# Fitting a minibinder to 3-hydroxybutyryl-CoA dehydratase

How do you cover a surface that is both greasy and polar? This site on 3-hydroxybutyryl-CoA dehydratase is built largely from loops, where phenylalanines and prolines lie among charged side chains and exposed backbone. Burying the nonpolar groups is generally favorable, but any polar group stripped of water along the way needs a new partner.

The target sequence: MTPQDIEAKVGQNVATSEWAEMSQERINQFAEATGDHQFIHVNEEMAKQTPFGGTIAHGFLTLSMIPYLTAESDFPRMDGIKMAVNYGGNKTRFISPVRSGKRIRGHWKLIEMTEKRPGQWQQTCEITIEIEGEEKPALICEWMTQYFV

The starting minibinder, 93 residues long: GISPEELARRMAAAKTVKAKKRLFVRWLKAHGEEALLAALVAIRQYGDANGPDDDLTAAAYFVAENVSYVSLDDLEATVDAMPDDEYAKYRLN

Predicted complex (target, then binder):
């Protein structure tokens, strides 16, 4: 698709990912990588006594899954990309816990597609992470990527 | 101080998710972060006795998630600045 083809989709849902499991193994690896070993993530005996009923994913782990979920989606591909960089994020909200073993998937709504300079585009998506079988999402955020064509 | 069981009752009685969050953060300030498990157990026991309460669980999740990353003073300030009904607007269906 051209940048103009993508720009025409502003205001639309432009992708939905495949489902991915939030396994305890993934949670434990993230705890090791970040040093966040809080009991709600890694201690099943204590976590089952909480309102969550068991261990839950770190909110940042769920956020960090976005690149993987994007790769497992029908996200629009722009022609002629020389480089893409994560520019930043806005308005991240962690809404509902993701229980260990639950499946998640992403939804992308394109909210901005702007050429900042010739050949330099900023794309902003509102991203919602759904938890299978649940009405409330795990998180919602705005994510900005810059593309150089 | 207020027991974890009294905290759970007050959080359940509070009308908004924001008010529930505020009660929990203030309680933790008074009792220390190490009291987090005791509070969560009491909230679970309240739900078991009185039926599921999604707003109570959402408030518990918010506080439990954020105490790993911010001070209780900063978390209280964040909650004070939040809209009263942010939780209700985030629905998929």
């Amino acid at each position: 698709m051209t940048p103009q083809d993508i720009e025409a989709k502003v205001g639309q849902n432009v992708a939905t990912s495949e489902w991915a499991e939030m396994s305890q193994e993934r949670i434990n690896q993230f705890a090791e990588a970040t040093g966040d070993h809080q009991f709600i993530h890694v201690n099943e005996e204590m976590a089952k006594q909480t309102p969550f009923g068991g261990t839950i994913a770190h909110g940042f782990l769920t956020l960090s899954m976005i690149p993987y979920l994007t790769a497992e989606s029908d996200f629009p591909r722009m022609d002629g990309i020389k480089m893409a960089v994560n520019y930043g994020g806005n308005k991240t909200r962690f809404i509902s816990p993701v229980r260990s073993g639950k499946r998640i998937r992403g939804h992308w709504k394109l909210i901005e597609m702007t050429e900042k300079r010739p050949g330099q585009w900023q794309q902003t998506c509102e991203i919602t992470i759904e938890i299978e079988g649940e009405e409330k999402p795990a998180l919602i955020c705005e994510w900005m990527t810059q593309y150089f064509v | 101080g207020i027991s974890p069981e009294e905290l759970a009752r007050r959080m359940a009685a509070a009308k908004t998710v924001k008010a529930k969050k505020r009660l929990f953060v203030r309680w933790l300030k008074a009792h220390g972060e190490e009291a987090l498990l005791a509070a969560l157990v009491a909230i679970r026991q309240y739900g078991d006795a009185n039926g599921p309460d999604d707003d109570l669980t959402a408030a518990a999740y918010f506080v439990a998630e954020n105490v790993s990353y911010v001070s209780l003073d900063d978390l209280e300030a964040t909650v004070d600045a939040m809209p009263d009904d942010e939780y209700a607007k985030y629905r998929l269906n």

All structures and binding effects described here are computed predictions; none has been measured. Mutations are always in the binder, and each mutant is built from and compared with the best design so far.

## p.Glu86Asp/p.Tyr87Glu

Both positions lie in the binder's C-terminal loop, where Glu86 has no stable partner and Tyr87 rests on target Ile95. The mutant scores above the starting design, and both mutations are carried forward.

Asp86 forms a salt bridge and a backbone hydrogen bond with target Arg93, while Glu87 makes no lasting contact. The new charge pair plausibly outweighs the lost packing, though neither mutation is tested alone.

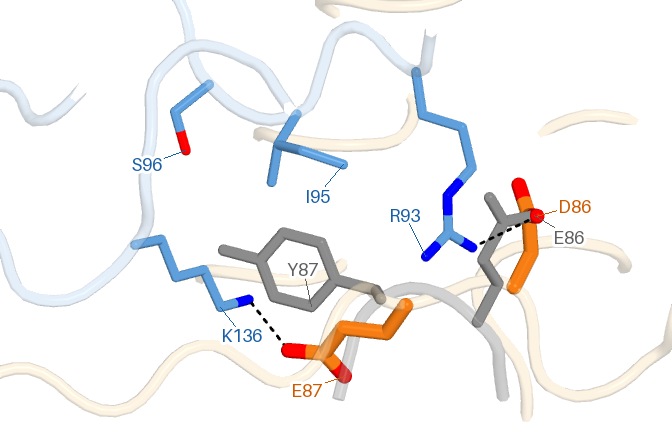
p.Glu86Asp/p.Tyr87Glu near target Arg93, Ile95, Ser96 and Lys136, with old side chains in gray, new ones in orange and target residues in blue. Dashes in these pictures mark polar contacts in a single prediction; a bond that most other predictions lack is treated as absent in the text.

## p.Tyr61Ser

From binder helix 4, Tyr61 spreads across target Phe52, Ile56 and the loop from Phe94 to Pro97. Serine here is predicted to be deleterious, so tyrosine stays.

Ser61 reaches only Phe52 and Pro97, and binder Ala64 also slips off Phe52. New contacts elsewhere, with target Lys136 and His41, apparently cannot replace the surface that the ring buries.

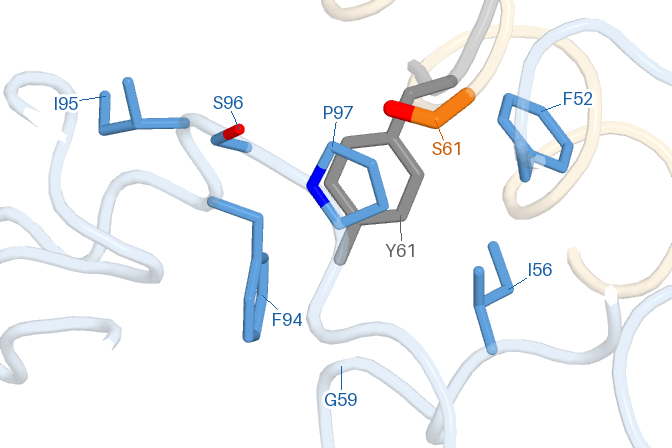
p.Tyr61Ser among target Phe52, Ile56, Gly59 and Phe94 to Pro97.

## p.Ala88Val

Ala88, in the binder's terminal loop, has no steady contact with the target. Valine is predicted to be neutral and is not kept.

Val88 does reach target Ile95, but a small contact from a presumably mobile loop may be worth little.

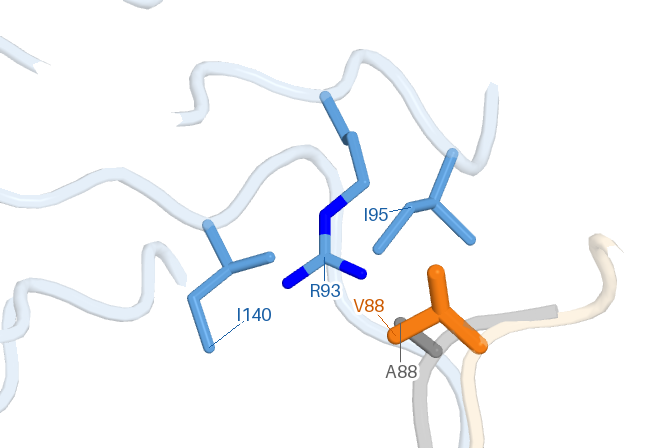
p.Ala88Val beside target Arg93, Ile95 and Ile140.

## p.Leu40Ile/p.Arg44Gln/p.Ala64Leu/p.Ala88Val

On binder helix 3, Leu40 lies against target Phe39, Thr50 and Pro51. Binder Arg44 runs along target Gln49 to Pro51 and hydrogen-bonds to the backbone of Lys48 and Thr50. Ala64 on helix 4 touches target Phe52 and makes a backbone hydrogen bond to Gln38, while binder Ala88 is free. The mutant scores far below the best design so far and is dropped.

No reliable bound structure emerges, so new contacts cannot be read. Shortening residue 44, crowding position 64 and placing a β-branched residue in helix 3 are all possible causes.

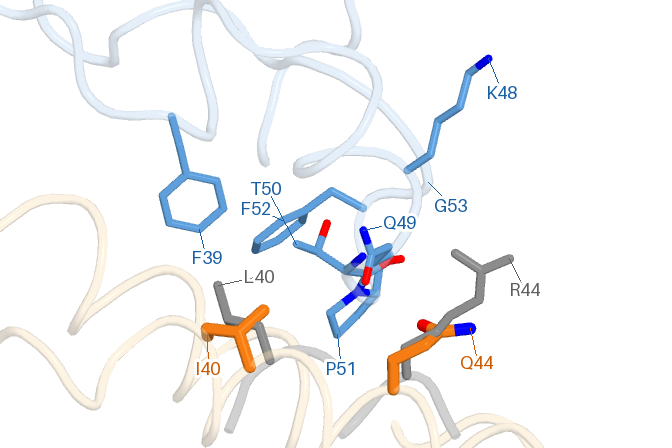
p.Leu40Ile/p.Arg44Gln with target Phe39 and Lys48 to Gly53.

## p.Tyr69Asp

Tyr69, in a binder loop, hydrogen-bonds to target Asp36 and leans on Phe60. The calculation favors neither version, and tyrosine remains.

Asp69 puts a negative charge near that of Asp36, and binder Ser68 loses its hydrogen bond to target Gln38. These contacts look less favorable and do not explain the tie.

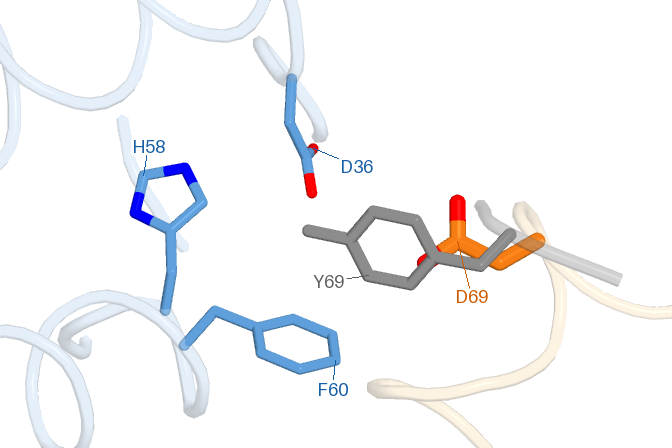
p.Tyr69Asp near target Asp36, His58 and Phe60.

## p.Glu65Arg/p.Ser68Pro/p.Glu87Gln/p.Leu92Asp

Glu65 on binder helix 4 hydrogen-bonds to the backbone of target Gly59. In the binder's loops, Ser68 bonds to target Gln38, Glu87 is unengaged, and Leu92 rests against target Glu130. Together the mutations are predicted to be neutral, and none is retained.

Arg65 switches to target Phe94, packing against it and bonding to its backbone. Pro68 sits on target Gln38, Gln87 stays free, and Asp92 grazes target Lys109. Binder Lys89 and Tyr90 add contacts with target Arg93 and Lys136, respectively, so gains may cancel losses.

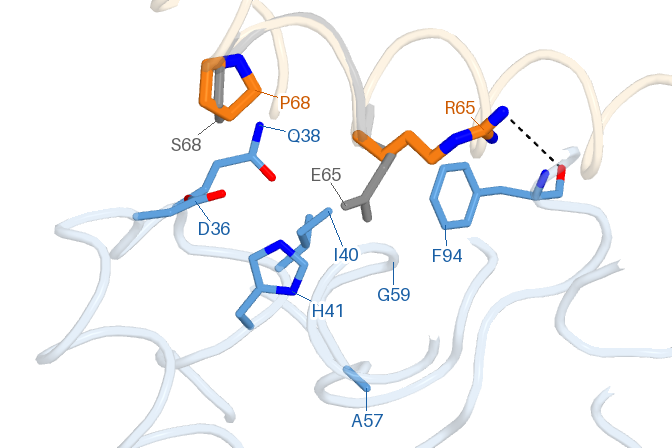
p.Glu65Arg/p.Ser68Pro amid target residues including Asp36, Gln38, Gly59 and Phe94.

## p.Arg44Glu/p.Ala60Val/p.Tyr69Leu/p.Ala88Arg

Binder Arg44 holds the target backbone at Lys48 and Thr50, and Ala60 on helix 4 brushes target Pro51 and Phe52. Binder Tyr69 engages target Asp36 and Phe60, whereas binder Ala88 has no partner. This combination underperforms in silico and is set aside.

Glu44 keeps the packing but loses the hydrogen bonds, since a carboxylate cannot donate to backbone carbonyls. Val60 meets Phe52, Leu69 only skims the tyrosine's partners, Arg88 finds none, and binder Ser68 moves its hydrogen bond to Asp36. The loss at position 44 is a plausible cause, though not an isolated one.

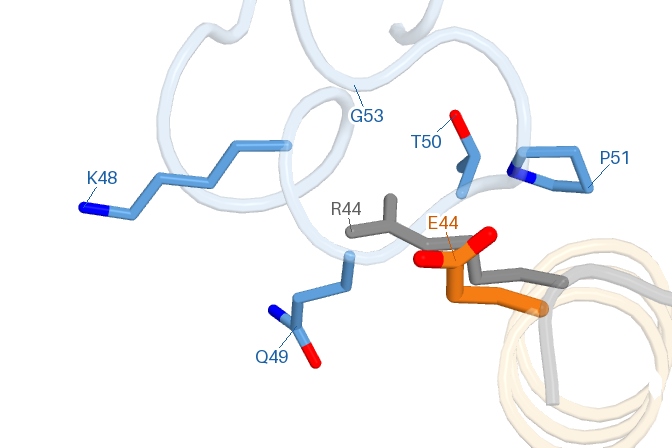
p.Arg44Glu against target Lys48 to Pro51 and Gly53.

## p.Tyr61Asp/p.Glu65Asp

On binder helix 4, Tyr61 covers the patch around target Phe52 and Pro97, and Glu65 reaches the backbone of target Gly59. The calculation strongly disfavors the pair of aspartates, which are discarded.

The binder can no longer be placed with confidence. A charge facing nonpolar surface is probably costly, and aspartate is also a poor helix former.

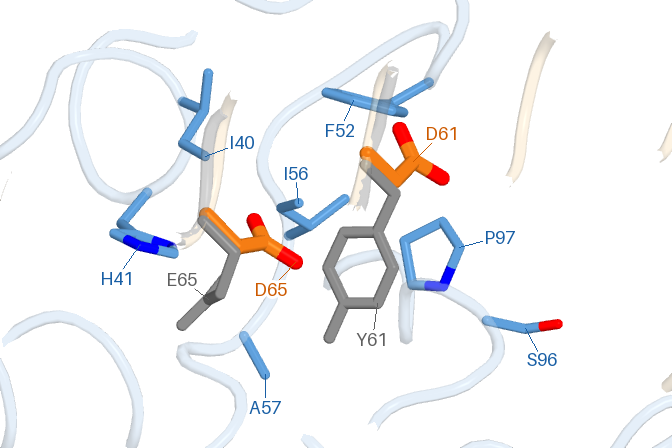
p.Tyr61Asp/p.Glu65Asp laid onto the earlier design's pose, near target residues including His41, Phe52, Ile56 and Pro97.

## p.Leu37Lys/p.Ala60Asn/p.Tyr61Trp/p.Glu65Gln

Leu37 on binder helix 3 contacts target Phe39 and Met46. On helix 4, Ala60 grazes target Pro51 and Phe52, Tyr61 fills its broad patch, and Glu65 bonds to target Gly59. The mutant underperforms by a wide margin in silico and goes no further.

Lys37 keeps leucine's neighbors, Asn60 touches Phe52, and Gln65 trades the hydrogen bond for packing on target Phe94. Trp61 gains Gly59 but loses target Phe52, Phe94 and Ile95. Binder Leu40 leaves Phe39, although the terminal loop picks up bonds to target Glu135. A charge on a greasy patch and an ill-fitting ring could both contribute.

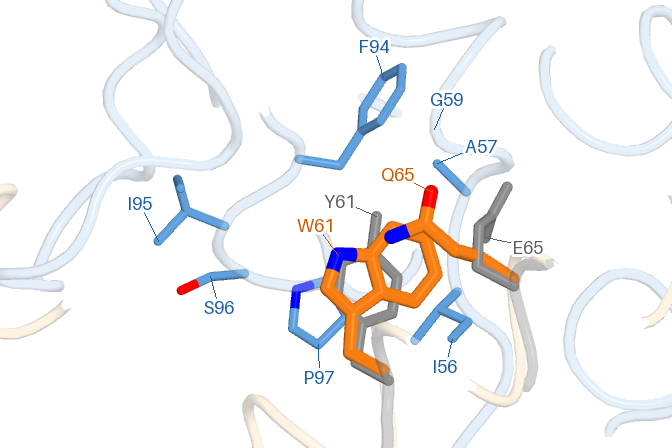
p.Tyr61Trp/p.Glu65Gln with target Ile56, Ala57, Gly59 and Phe94 to Pro97.

## p.Leu37Phe

Binder Leu37, lying against target Phe39 and Met46, now changes alone. Phenylalanine is predicted to be beneficial, making this the best design so far.

Phe37 keeps both contacts and extends to target Gln49, while binder Leu92 gains target Thr128. The broad ring probably covers this patch more fully than leucine does.

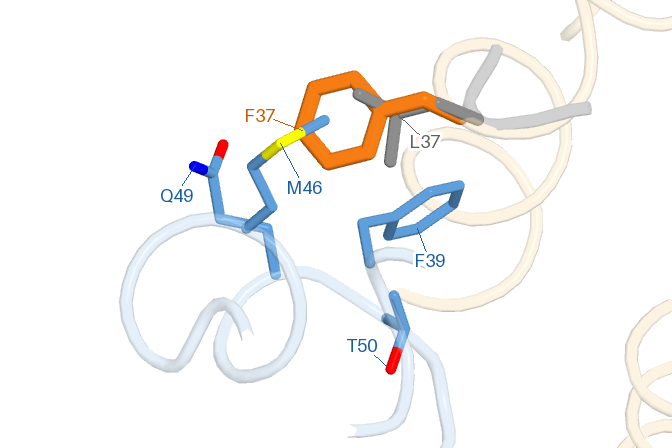
p.Leu37Phe beside target Phe39, Met46, Gln49 and Thr50.

## p.Arg44Ile

Binder Arg44 combines packing along target Gln49 to Pro51 with hydrogen bonds to the backbone of Lys48 and Thr50. Isoleucine is predicted to be strongly deleterious, so arginine stays.

There is no trustworthy complex to inspect, but this single mutation isolates the position. A short, branched hydrocarbon offers neither arginine's reach nor its hydrogen-bond donors, which likely anchor helix 3.

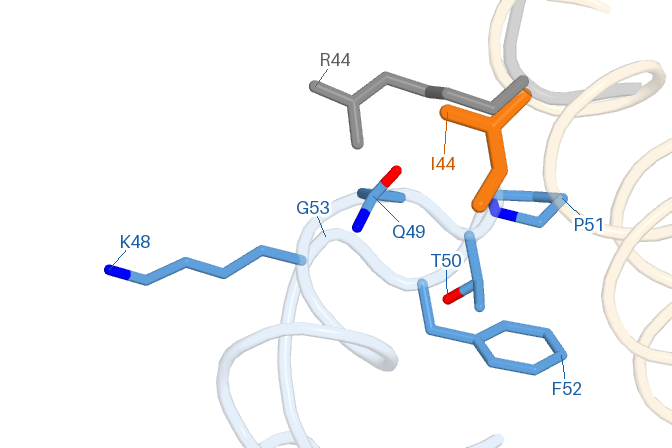
p.Arg44Ile laid onto the earlier design's pose, alongside target Lys48 to Gly53.

## p.Phe37Met

Binder Phe37 spans target Phe39, Met46 and Gln49. With methionine, the mutant scores below the best design so far and is dropped.

Met37 touches the same residues, so the identity of its partners does not explain the difference. A rigid ring may pack more closely and lose less conformational freedom than a flexible chain.

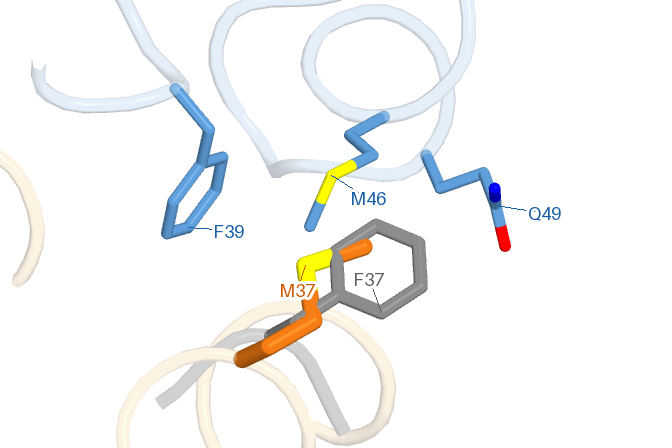
p.Phe37Met with target Phe39, Met46 and Gln49.

## p.Phe37Trp/p.Glu65Gly/p.Ser68Phe/p.Leu92Phe

Binder Phe37 covers that same patch, while Glu65 and Ser68 hydrogen-bond to target Gly59 and Gln38, respectively. Binder Leu92 touches target Thr128 and Glu130 and pairs backbone to backbone with Glu135. The set is disfavored by the calculation and is not adopted.

Trp37 adds a hydrogen bond to the backbone of target Met46, Phe68 lies on target Asp36 and Gln38, and Phe92 adds target His107. Gly65 merely brushes target Ile40. The lost hydrogen bonds, or glycine's loosening of helix 4, may outweigh the added packing.

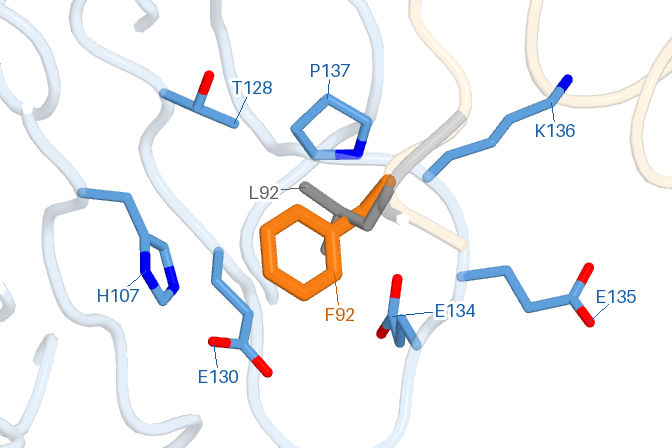
p.Leu92Phe among target His107, Thr128, Glu130 and Glu134 to Pro137.

## p.Gln45Asn

Gln45 sits on binder helix 3 without a stable target partner. The mutant scores about level with the best design so far, and glutamine is retained.

Asn45 is equally unengaged, which probably explains the tie. Binder Leu92 loses target Thr128 at no evident cost.

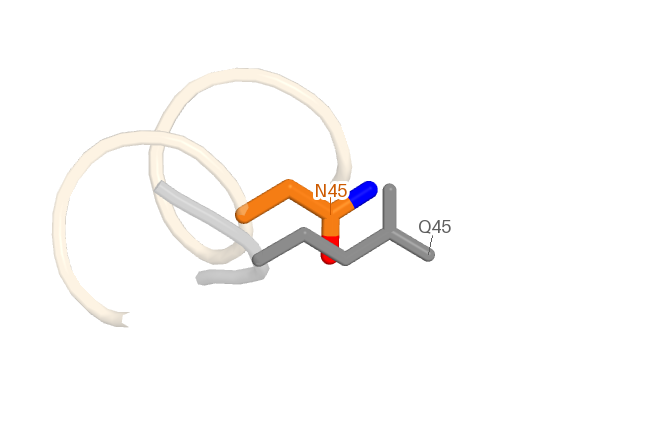
p.Gln45Asn, with no target residue close enough to be drawn.

## p.Thr57Phe/p.Ser68Asn/p.Tyr69Lys/p.Glu87Asp

Thr57 on binder helix 4 touches target Phe52. In the binder's loops, Ser68 bonds to target Gln38, Tyr69 engages target Asp36 and Phe60, and Glu87 is free. This mutant outperforms the best design so far in silico, and all four mutations are kept.

Phe57 spans target Pro51, Phe52 and Pro97. Asn68 hydrogen-bonds to Asp36 and rests on Gln38, Lys69 forms a salt bridge with Asp36 while still touching Phe60, and Asp87 contacts target Ile95. Both wider nonpolar burial and complementary charge could help, but their shares cannot be separated.

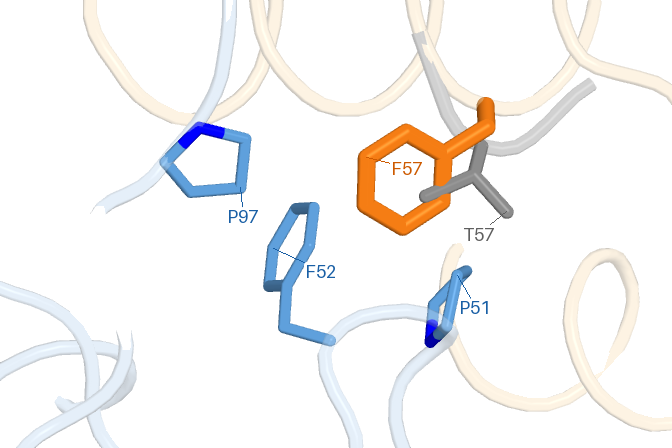
p.Thr57Phe against target Pro51, Phe52 and Pro97.

## The resulting design

The best design overall is p.Leu37Phe/p.Thr57Phe/p.Ser68Asn/p.Tyr69Lys/p.Glu86Asp/p.Tyr87Asp. It scores far above the start, and its interface is predicted with confidence.

Its sequence: GISPEELARRMAAAKTVKAKKRLFVRWLKAHGEEALFAALVAIRQYGDANGPDDDLFAAAYFVAENVNKVSLDDLEATVDAMPDDDDAKYRLN

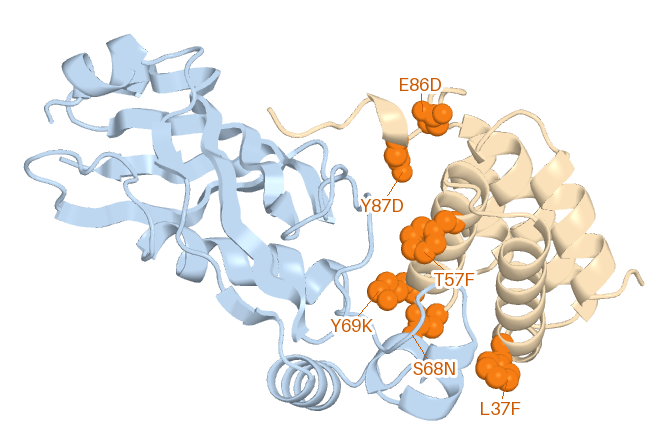
The final complex, with the target in pale blue, the binder in pale orange and side chains that differ from the start as orange spheres.

## What this target wants from a binder

The predictions favor a nonpolar core carried by binder helices 3 and 4. Leu36, Phe37, Leu40 and Ile43 cover the target surface around Phe39, Met46 and Pro51, with phenylalanine preferred to leucine or methionine at position 37. Binder Tyr61 spans target Phe52, Ile56 and the loop around Pro97. Binder Phe57 adds a second ring there, though it is tested only alongside other mutations. Beside this core, binder position 44 appears to need a long hydrogen-bond donor, arginine, to reach the target backbone.

Around the edge, the favored designs pair opposite charges: binder Lys69 with target Asp36, binder Arg91 with target Glu135 and, when first introduced, binder Asp86 with target Arg93. That last pair is not among the final contacts, and even aspartate is tolerated at position 69, so these pairings look less essential.

The calculations argue most clearly against shrinking Tyr61 or removing Arg44's donors. Combined mutants also cast doubt on charge at positions 37 and 61, and on tryptophan at either. Extra contacts alone do not reliably improve predicted binding, and every favored mutant keeps the nonpolar core and its arginine anchor in place.